Editing an antibody against a MoaD/ThiS family protein

An arginine projects from a helix of the target, a bacterial MoaD/ThiS family protein, with a lysine in the adjoining loop and acidic residues nearby. The binder is an antibody Fv. Every structure and effect described here is a computed prediction, and no binding has been measured.

Target: MNVKIKLFQDYKQYHDTPEYELELPAGTTAGEIVRQLGIKGPELAYLILILKGKRVYEEYVLQDGDELVFAAPIGGG

Starting design: VH: EVKLVESGGGLVAPGGSLKLSCAASGFSLSTSVMSWVRQTPEKRLEWVAYILGLTGKKYYPDTVKGRFTISRDNAKNTLYLQMSSLKSEDTAIYYCIRDTWTSSYWGQGTTLTVSS VL: DVLMTQTPLSLPVSLGDQASISCRSSQTLLYSKGKNLLEWYLQKPGQSPKLLIYRASNRASGVPDRFSGSGSGTDFTLKISRVEAEDLGVYYCFQDYDYPLTFGGGTKLEIK

Backbone model:
């Protein structure tokens, strides 16, 4: 399946380009992408995963054509 | 079925070099997080290398940084650990590991002995 | 570095007993409400380690329900409700919260 990844703010540091597409096995979760990018420590604790304008969590099973956004809260909260 | 088979271990003098191999089957290295973990003679487990499947970024603890290099050949589906400037404290069983969000698969290990 | 401290170092039991193994981390492993980057492994004699529990409380595929993980932040527990002979070996906790990735020192589960 194909998924688009968008990295905002400090999460841009985890890939050469801030937007890219991935071909993934069926059943891949959002949490696997987080692991594959190597996000750890405090950046993981503040990470917000967004799909179609709504927050999702690492258990979310990705679907073909999904667009997963990585962002942090703005303005200290 | 996921299989990981390590090879290339042996006896090496201090200051020497050795390259370990891990033949993988049942999954693609190009989409997997792979690592090397060693087990000392005292049975302690120590992480020594990590390579991200999607980006190819590599991570090491300070104890091996600059001496060890993790790498992969996606066409051969084989993971490597190039070790140099070997010390007696590098003596261990070296395990090849595939990690996912919900699983962790370990090979049988290959033994490195660093001794004069 | 995140220091992982396991207690006890050795845990002698009789078959059928409940066993409890503790792991404490020098830093929080909590990355989201109720979610901790802590794993438990069992290494049986002559074998490589096998994953039992991921993210503190989830059993890996094929792991019997007599194994349960609990705890949060810096204090974690692995419980075995009824020890069987196949459960003997060394148990390790492991954190994947921050680099370097670190293991506990191990707890040997053995027959009295």
């Amino acid at each position: 399946m194909n998924v688009k990844i968008k990295l905002f703010q400090d999460y841009k540091q985890y890939h050469d380009t801030p937007e890219y597409e991935l071909e993934l096995p069926a059943g891949t979760t959002a949490g696997e992408i987080v692991r594959q990018l190597g996000i750890k420590g405090p950046e993981l604790a503040y990470l917000i995963l967004i799909l179609k304008g709504k927050r999702v969590y690492e258990e979310y099973v990705l679907q073909d054509g999904d667009e997963l956004v990585f962002a942090a809260p703005i303005g200290g909260g | 079925e996921v299989k990981l088979v390590e090879s290339g271990g042996g006896l090496v003098a201090p200051g020497g070099s050795l390259k370990l191999s891990c033949a993988a089957s049942g999954f693609s290295l190009s989409t997997s997080v792979m690592s090397w973990v060693r087990q000392t003679p005292e049975k302690r487990l120590e992480w020594v290398a990590y390579i991200l499947g999607l980006t190819g970024k590599k991570y090491y603890p300070d104890t091996v940084k600059g001496r060890f290099t993790i790498s992969r050949d996606n066409a051969k589906n084989t993971l490597y650990l190039q070790m140099s400037s070997l010390k007696s404290e590098d003596t261990a069983i070296y395990y090849c590991i595939r990690d996912t969000w919900t699983s962790s698969y370990w090979g049988q290990g290959t033994t490195l002995t660093v001794s004069s | 570095d995140v220091l992982m401290t396991q207690t006890p170092l050795s845990l002698p039991v009789s078959l059928g007993d409940q066993a409890s193994i503790s792991c404490r981390s020098s830093q929080t492993l909590l990355y989201s409400k109720g979610k901790n980057l802590l794993e438990w492994y069992l290494q049986k004699p002559g074998q490589s380690p096998k994953l039992l529990i991921y993210r503190a409380s989830n059993r890996a595929s094929g792991v019997p329900d007599r194994f349960s993980g609990s705890g949060s932040g810096t204090d974690f527990t692995l419980k075995i409700s009824r020890v069987e002979a196949e459960d003997l070996g060394v148990y390790y906790c492991f954190q994947d919260y921050d680099y370097p990735l670190t293991f506990g020192g191990g707890t040997k589960l053995e027959i009295k």

Numbering runs sequentially along each chain. Binder residues are marked heavy or light, and the rest belong to the target. Each candidate is made from, and compared with, the working design, the best so far.

1. What does light p.Asp96Ile do in CDR-L3? Predicted binding is greatly reduced. The aspartate forms salt bridges with target Arg35 and Lys40 and hydrogen-bonds to the Lys40 backbone. The candidate has no reliable pose, but a branched hydrocarbon probably suits this polar spot poorly. The working design stays.

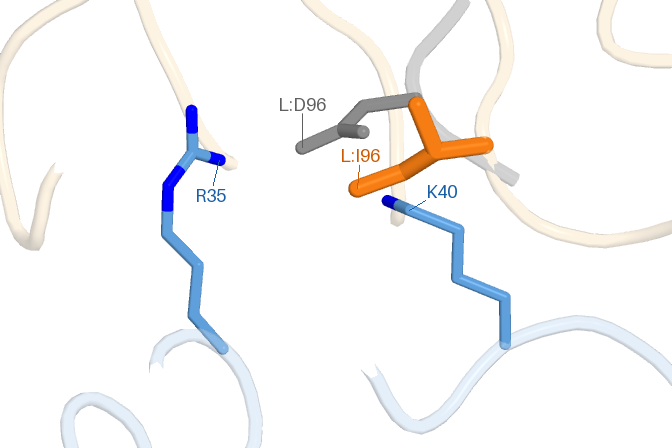
Light p.Asp96Ile near target Arg35 and Lys40, with the old side chain gray, the new one orange and target residues blue. In every panel, a dashed line is a polar contact in that particular model; the description keeps to bonds found in a majority of the models.

2. How does light p.Asp96Ser/p.Tyr99Ile fare? The modelled interaction gets much weaker, and the pair is dropped. Serine may be too short to replace the aspartate's bonds, while isoleucine removes a ring resting against target Lys40. With two edits and an uncertain pose, neither explanation is established.

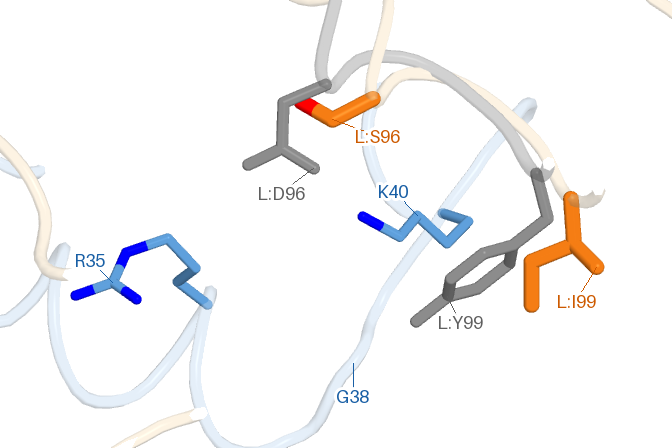
Light p.Asp96Ser/p.Tyr99Ile with target Arg35, Gly38 and Lys40.

3. What follows from light p.Asp96Tyr? The predicted effect is strongly negative, so it is discarded. The complex cannot be placed with confidence. Tyrosine can hydrogen-bond, but its ring may be too bulky for the aspartate's place beside target Arg35 and Lys40.

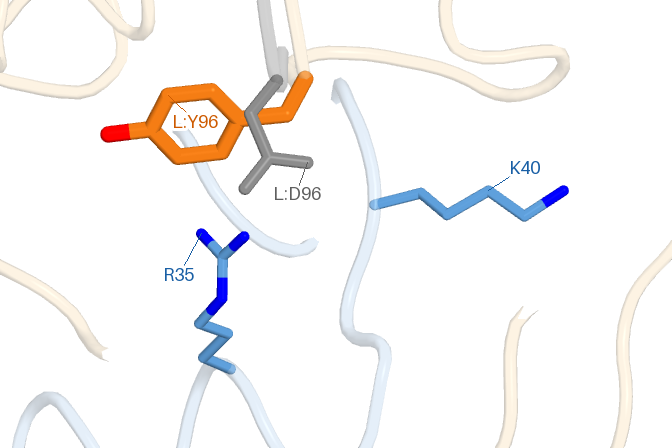
Light p.Asp96Tyr with target Arg35 and Lys40.

4. What about heavy p.Thr31Ile/p.Thr100Val, in CDR-H1 and CDR-H3? Predicted binding is essentially unchanged, and neither edit is kept. Heavy Ile31 retains the backbone hydrogen bond to target Gln36 and adds contact with Pro25. Heavy Val100 loses the backbone bond to Arg35, and heavy Trp101 also loses contact with that arginine. Gains and losses may cancel.

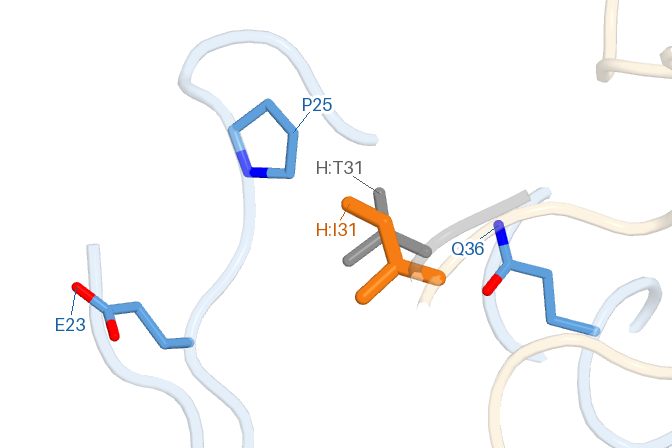
Heavy p.Thr31Ile with target Glu23, Pro25 and Gln36.

5. Does light p.Leu101Met, in CDR-L3, matter? The predicted effect is about neutral, leaving the working design in place. Leucine lies against target Lys40, whereas methionine only grazes it. Light Asp96 loses its backbone bond to Lys40, and light Tyr97 gains contact with Pro42. The leucine's packing seems dispensable.

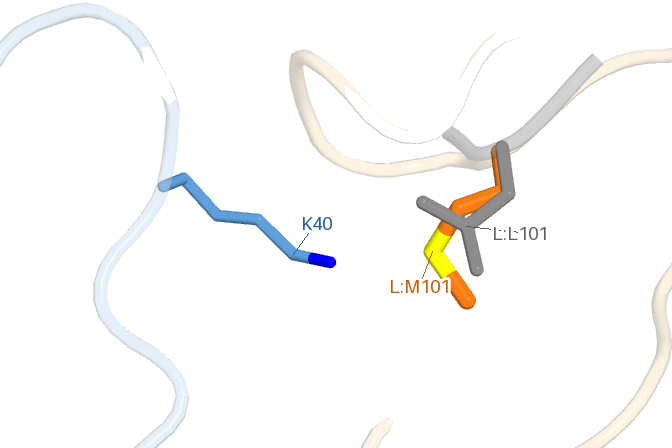
Light p.Leu101Met with target Lys40.

6. What happens with heavy p.Thr100Tyr/light p.Asp96Gln? Predicted binding is reduced, and both are set aside. Each original residue engages target Arg35, and the candidate yields no dependable pose. The added ring or the longer glutamine could crowd that region, but their effects cannot be separated.

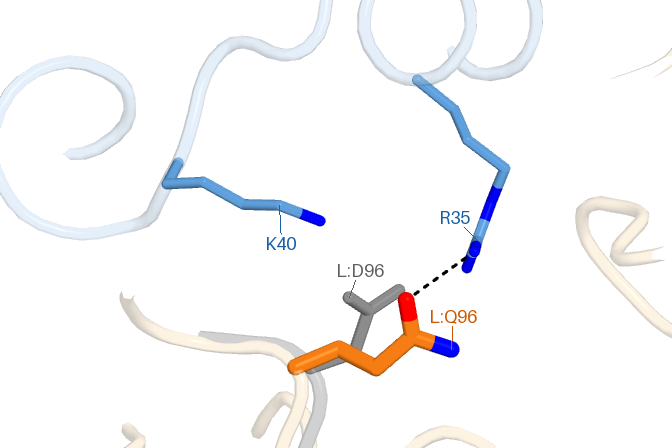
Light p.Asp96Gln with target Arg35 and Lys40.

7. Where does heavy p.Ser32Leu/light p.Tyr99Ile lead? The modelled interaction stays about as strong, so nothing is adopted. Heavy position 32, in CDR-H1, only skims the target with either side chain, and light Ile99 gives up most of the tyrosine's contact with target Lys40. Tolerance of that isoleucine here suggests that serine was the main problem in candidate 2.

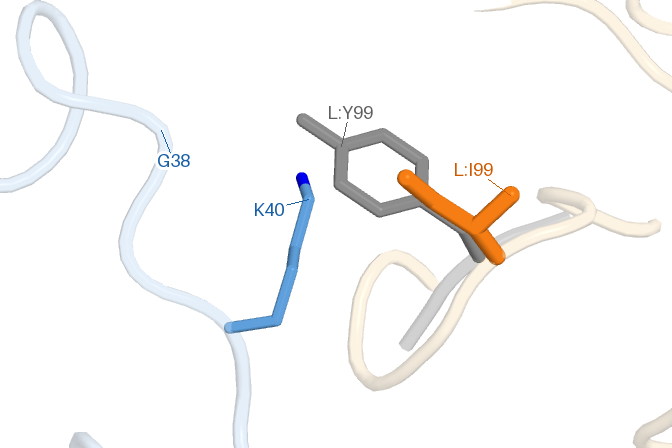
Light p.Tyr99Ile with target Gly38 and Lys40.

8. What is the effect of light p.Leu37Asp/p.Tyr99Pro? Predicted binding is improved, and this becomes the working design. Proline preserves the packing against target Lys40 and may stiffen CDR-L3. In CDR-L1, aspartate merely brushes Leu44, as leucine did. Heavy Trp101 trades contact with Arg35 for Glu59, and light Lys35 loses its salt bridge to Glu58. These contacts do not clearly explain the gain.

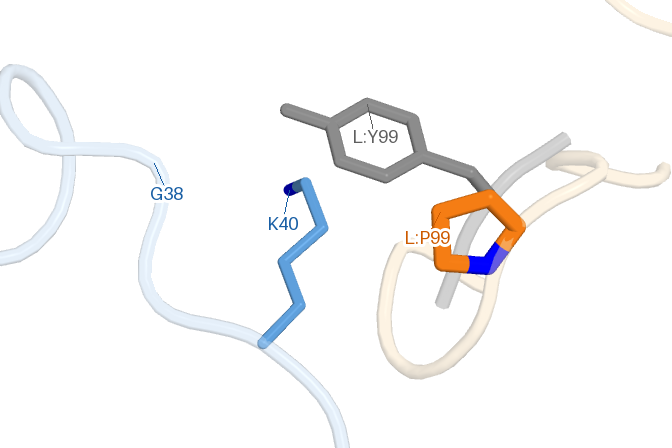
Light p.Tyr99Pro with target Gly38 and Lys40.

9. How does CDR-H2 respond to heavy p.Leu52Lys/p.Leu54Gly? The predicted effect is sharply negative, and the pair is rejected. Heavy Leu52 lies against target Leu37 and Gly38, while heavy Leu54 covers Tyr20, Leu22, Gln36 and Leu37. No trustworthy pose emerges. Inserting a long charged side chain or uncovering that largely nonpolar patch could each be responsible.

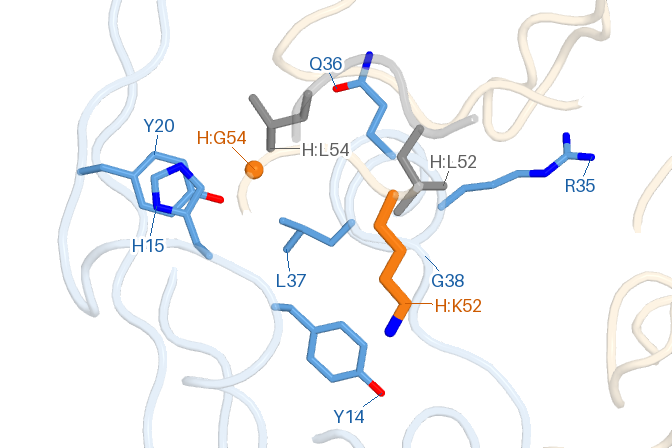
Heavy p.Leu52Lys/p.Leu54Gly with target Tyr14, His15, Tyr20 and Arg35 through Gly38.

10. What comes of heavy p.Thr55His/light p.Lys35Asn? The modelled interaction gets stronger, and both are carried forward. In CDR-H2, histidine settles against target Tyr14 and His15, which threonine scarcely reaches. In CDR-L1, asparagine gives up the lysine's salt bridge to Glu59, while elsewhere heavy Asp99 gains one with Arg35. Ring packing plausibly helps, though neither edit is tested alone.

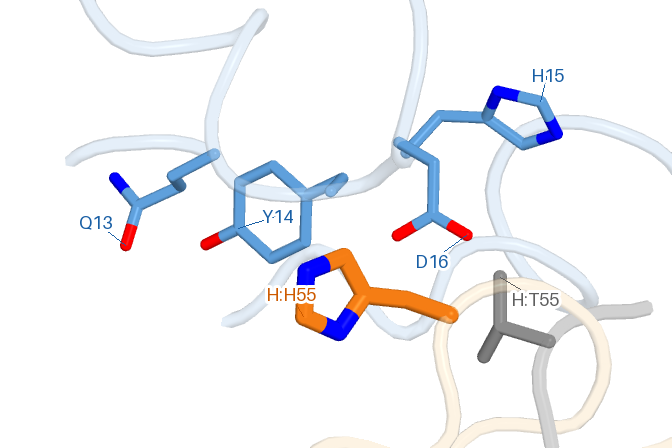
Heavy p.Thr55His with target Gln13, Tyr14, His15 and Asp16.

11. What does light p.Asp96Asn do? The predicted effect is positive, and it joins the working design. The salt bridges to target Arg35 and Lys40 disappear, but asparagine keeps the backbone bond to Lys40 and makes another hydrogen bond to it. Aspartate's size and hydrogen bonding thus seem to matter more than its charge. That may depend on the current background, where heavy Asp99 already pairs with Arg35.

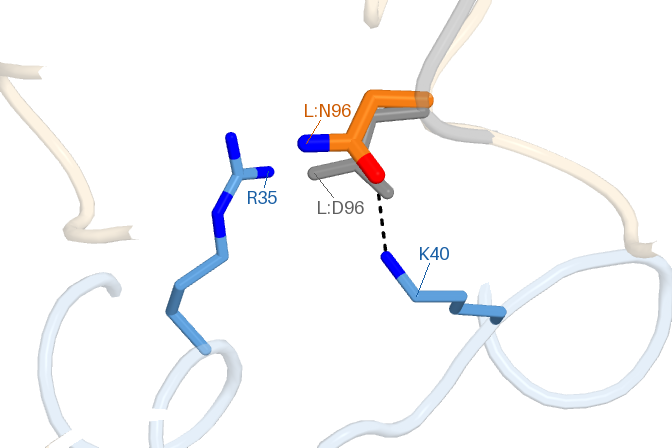
Light p.Asp96Asn with target Arg35 and Lys40.

12. How does heavy p.Leu52Gly turn out? Predicted binding is improved, and the glycine is retained. The leucine's packing against target Leu37 and Gly38 is mostly lost. However, heavy Gly53 now makes a backbone-to-backbone hydrogen bond with Gln36, and heavy Tyr50 contacts Gly38 and hydrogen-bonds to Lys40. Removing the side chain probably lets CDR-H2 sit closer.

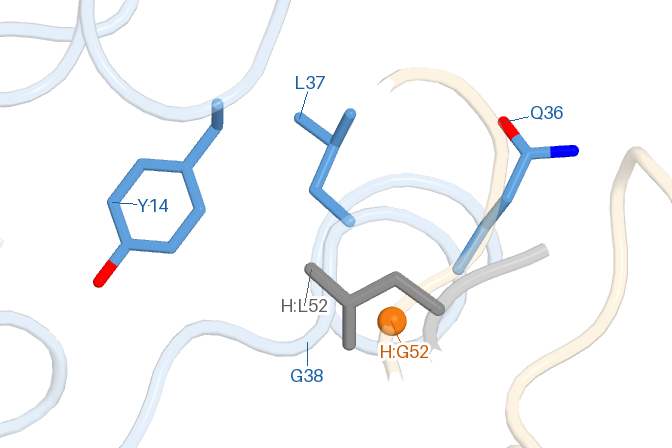
Heavy p.Leu52Gly with target Tyr14, Gln36, Leu37 and Gly38.

13. What results from heavy p.Lys57Asn/light p.Lys33Asn? The modelled interaction becomes far weaker, so both lysines stay. Heavy Lys57, in CDR-H2, lies along target Gln13 and Tyr14, hydrogen-bonds to Gln13 and forms a salt bridge with Glu43. Its replacement manages only a bond to the Gln13 backbone. In CDR-L1, light position 33 shifts from Tyr57 to Glu58. Lost reach and charge are likely causes, in unknown shares.

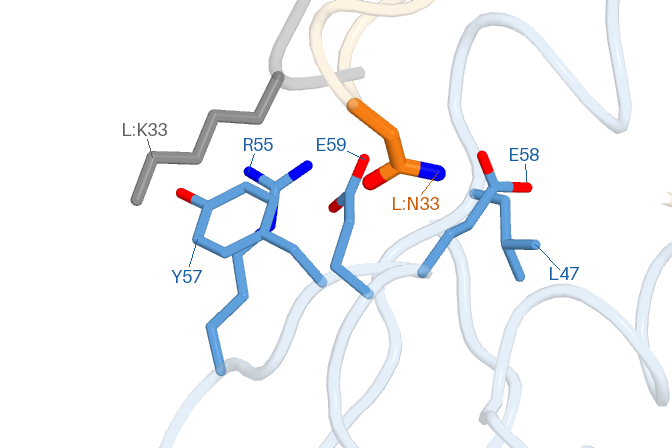
Light p.Lys33Asn with target Leu47, Arg55, Tyr57, Glu58 and Glu59.

14. What does heavy p.Thr100Glu/light p.Asp37Met bring? Predicted binding is markedly reduced, and neither is kept. In the working design, light Asp37 now has a salt bridge to target Arg35, which methionine cannot make. Heavy Glu100 preserves the backbone bond to Arg35 without supplying a replacement bridge. Heavy Tyr50 and heavy Tyr59 also lose contacts with Lys40. The position of an acid seems to count, although the edits remain entangled.

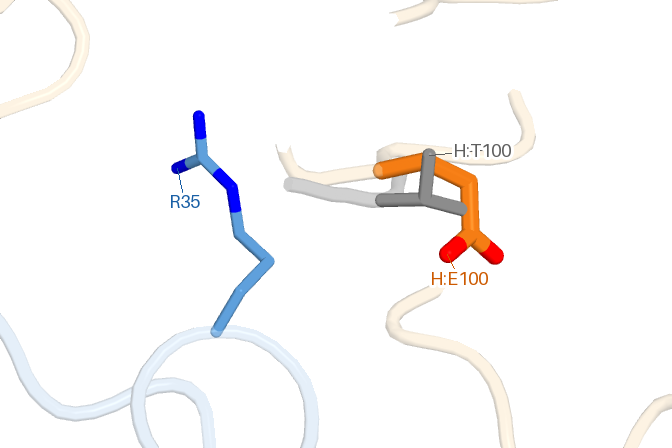
Heavy p.Thr100Glu with target Arg35.

15. What happens with heavy p.Val33His/p.Trp101Asp? The predicted effect is heavily negative, and the working design stands. Heavy Val33, in CDR-H1, rests against target Gln36, and heavy Trp101, in CDR-H3, spans Gly31, Glu32, Arg35 and Glu58. The new pose is unresolved. Aspartate would replace a broad ring with negative charge near two glutamates, and histidine might crowd the helix, so either could contribute.

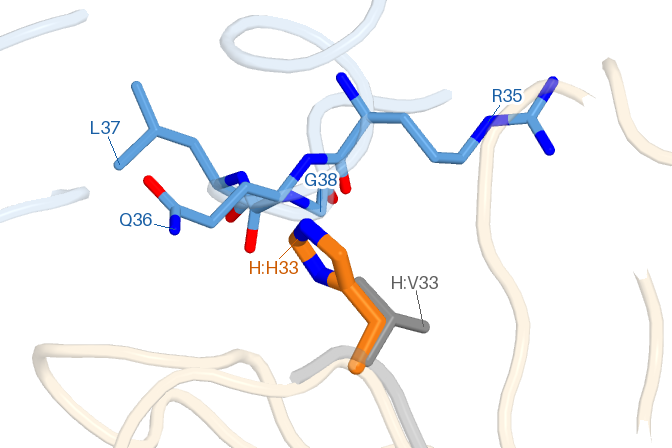
Heavy p.Val33His laid onto the earlier design's pose, with target Arg35, Gln36, Leu37 and Gly38.

The best design overall is candidate 12, carrying heavy p.Leu52Gly/p.Thr55His and light p.Lys35Asn/p.Leu37Asp/p.Asp96Asn/p.Tyr99Pro. Its predicted binding is greatly improved over the start, and its interface is modelled with confidence.

Final design: VH: EVKLVESGGGLVAPGGSLKLSCAASGFSLSTSVMSWVRQTPEKRLEWVAYIGGLHGKKYYPDTVKGRFTISRDNAKNTLYLQMSSLKSEDTAIYYCIRDTWTSSYWGQGTTLTVSS VL: DVLMTQTPLSLPVSLGDQASISCRSSQTLLYSKGNNDLEWYLQKPGQSPKLLIYRASNRASGVPDRFSGSGSGTDFTLKISRVEAEDLGVYYCFQNYDPPLTFGGGTKLEIK

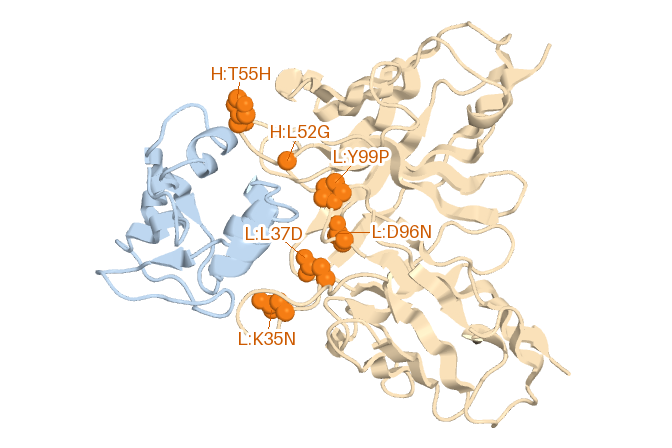
The final complex, with the target pale blue, the binder pale orange and side chains that differ from the start as orange spheres.

The predictions favor an interface centered on target Arg35 and Lys40. Arg35 takes acids at heavy 99 and light 37, with heavy Trp101 lying across its helix. Lys40 takes a compact hydrogen-bonding side chain at light 96, asparagine doing best, with heavy Tyr50, heavy Tyr59 and light Pro99 around it. Glycine at heavy 52 appears to make room for backbone bonding to Gln36. Toward target Gln13, Tyr14, His15, Tyr20 and Glu43, the favored set is heavy Leu54, heavy His55 and heavy Lys57, offering nonpolar surface, a ring and a long positive side chain.

The clearest thing to avoid, by these predictions, is a hydrophobic or bulky residue at light 96. Evidence from paired edits also argues against serine or glutamine there, lysine at heavy 52, and removing heavy Leu54, heavy Lys57, heavy Trp101, light Lys33 or light Asp37, though it cannot fix the cost of each alone.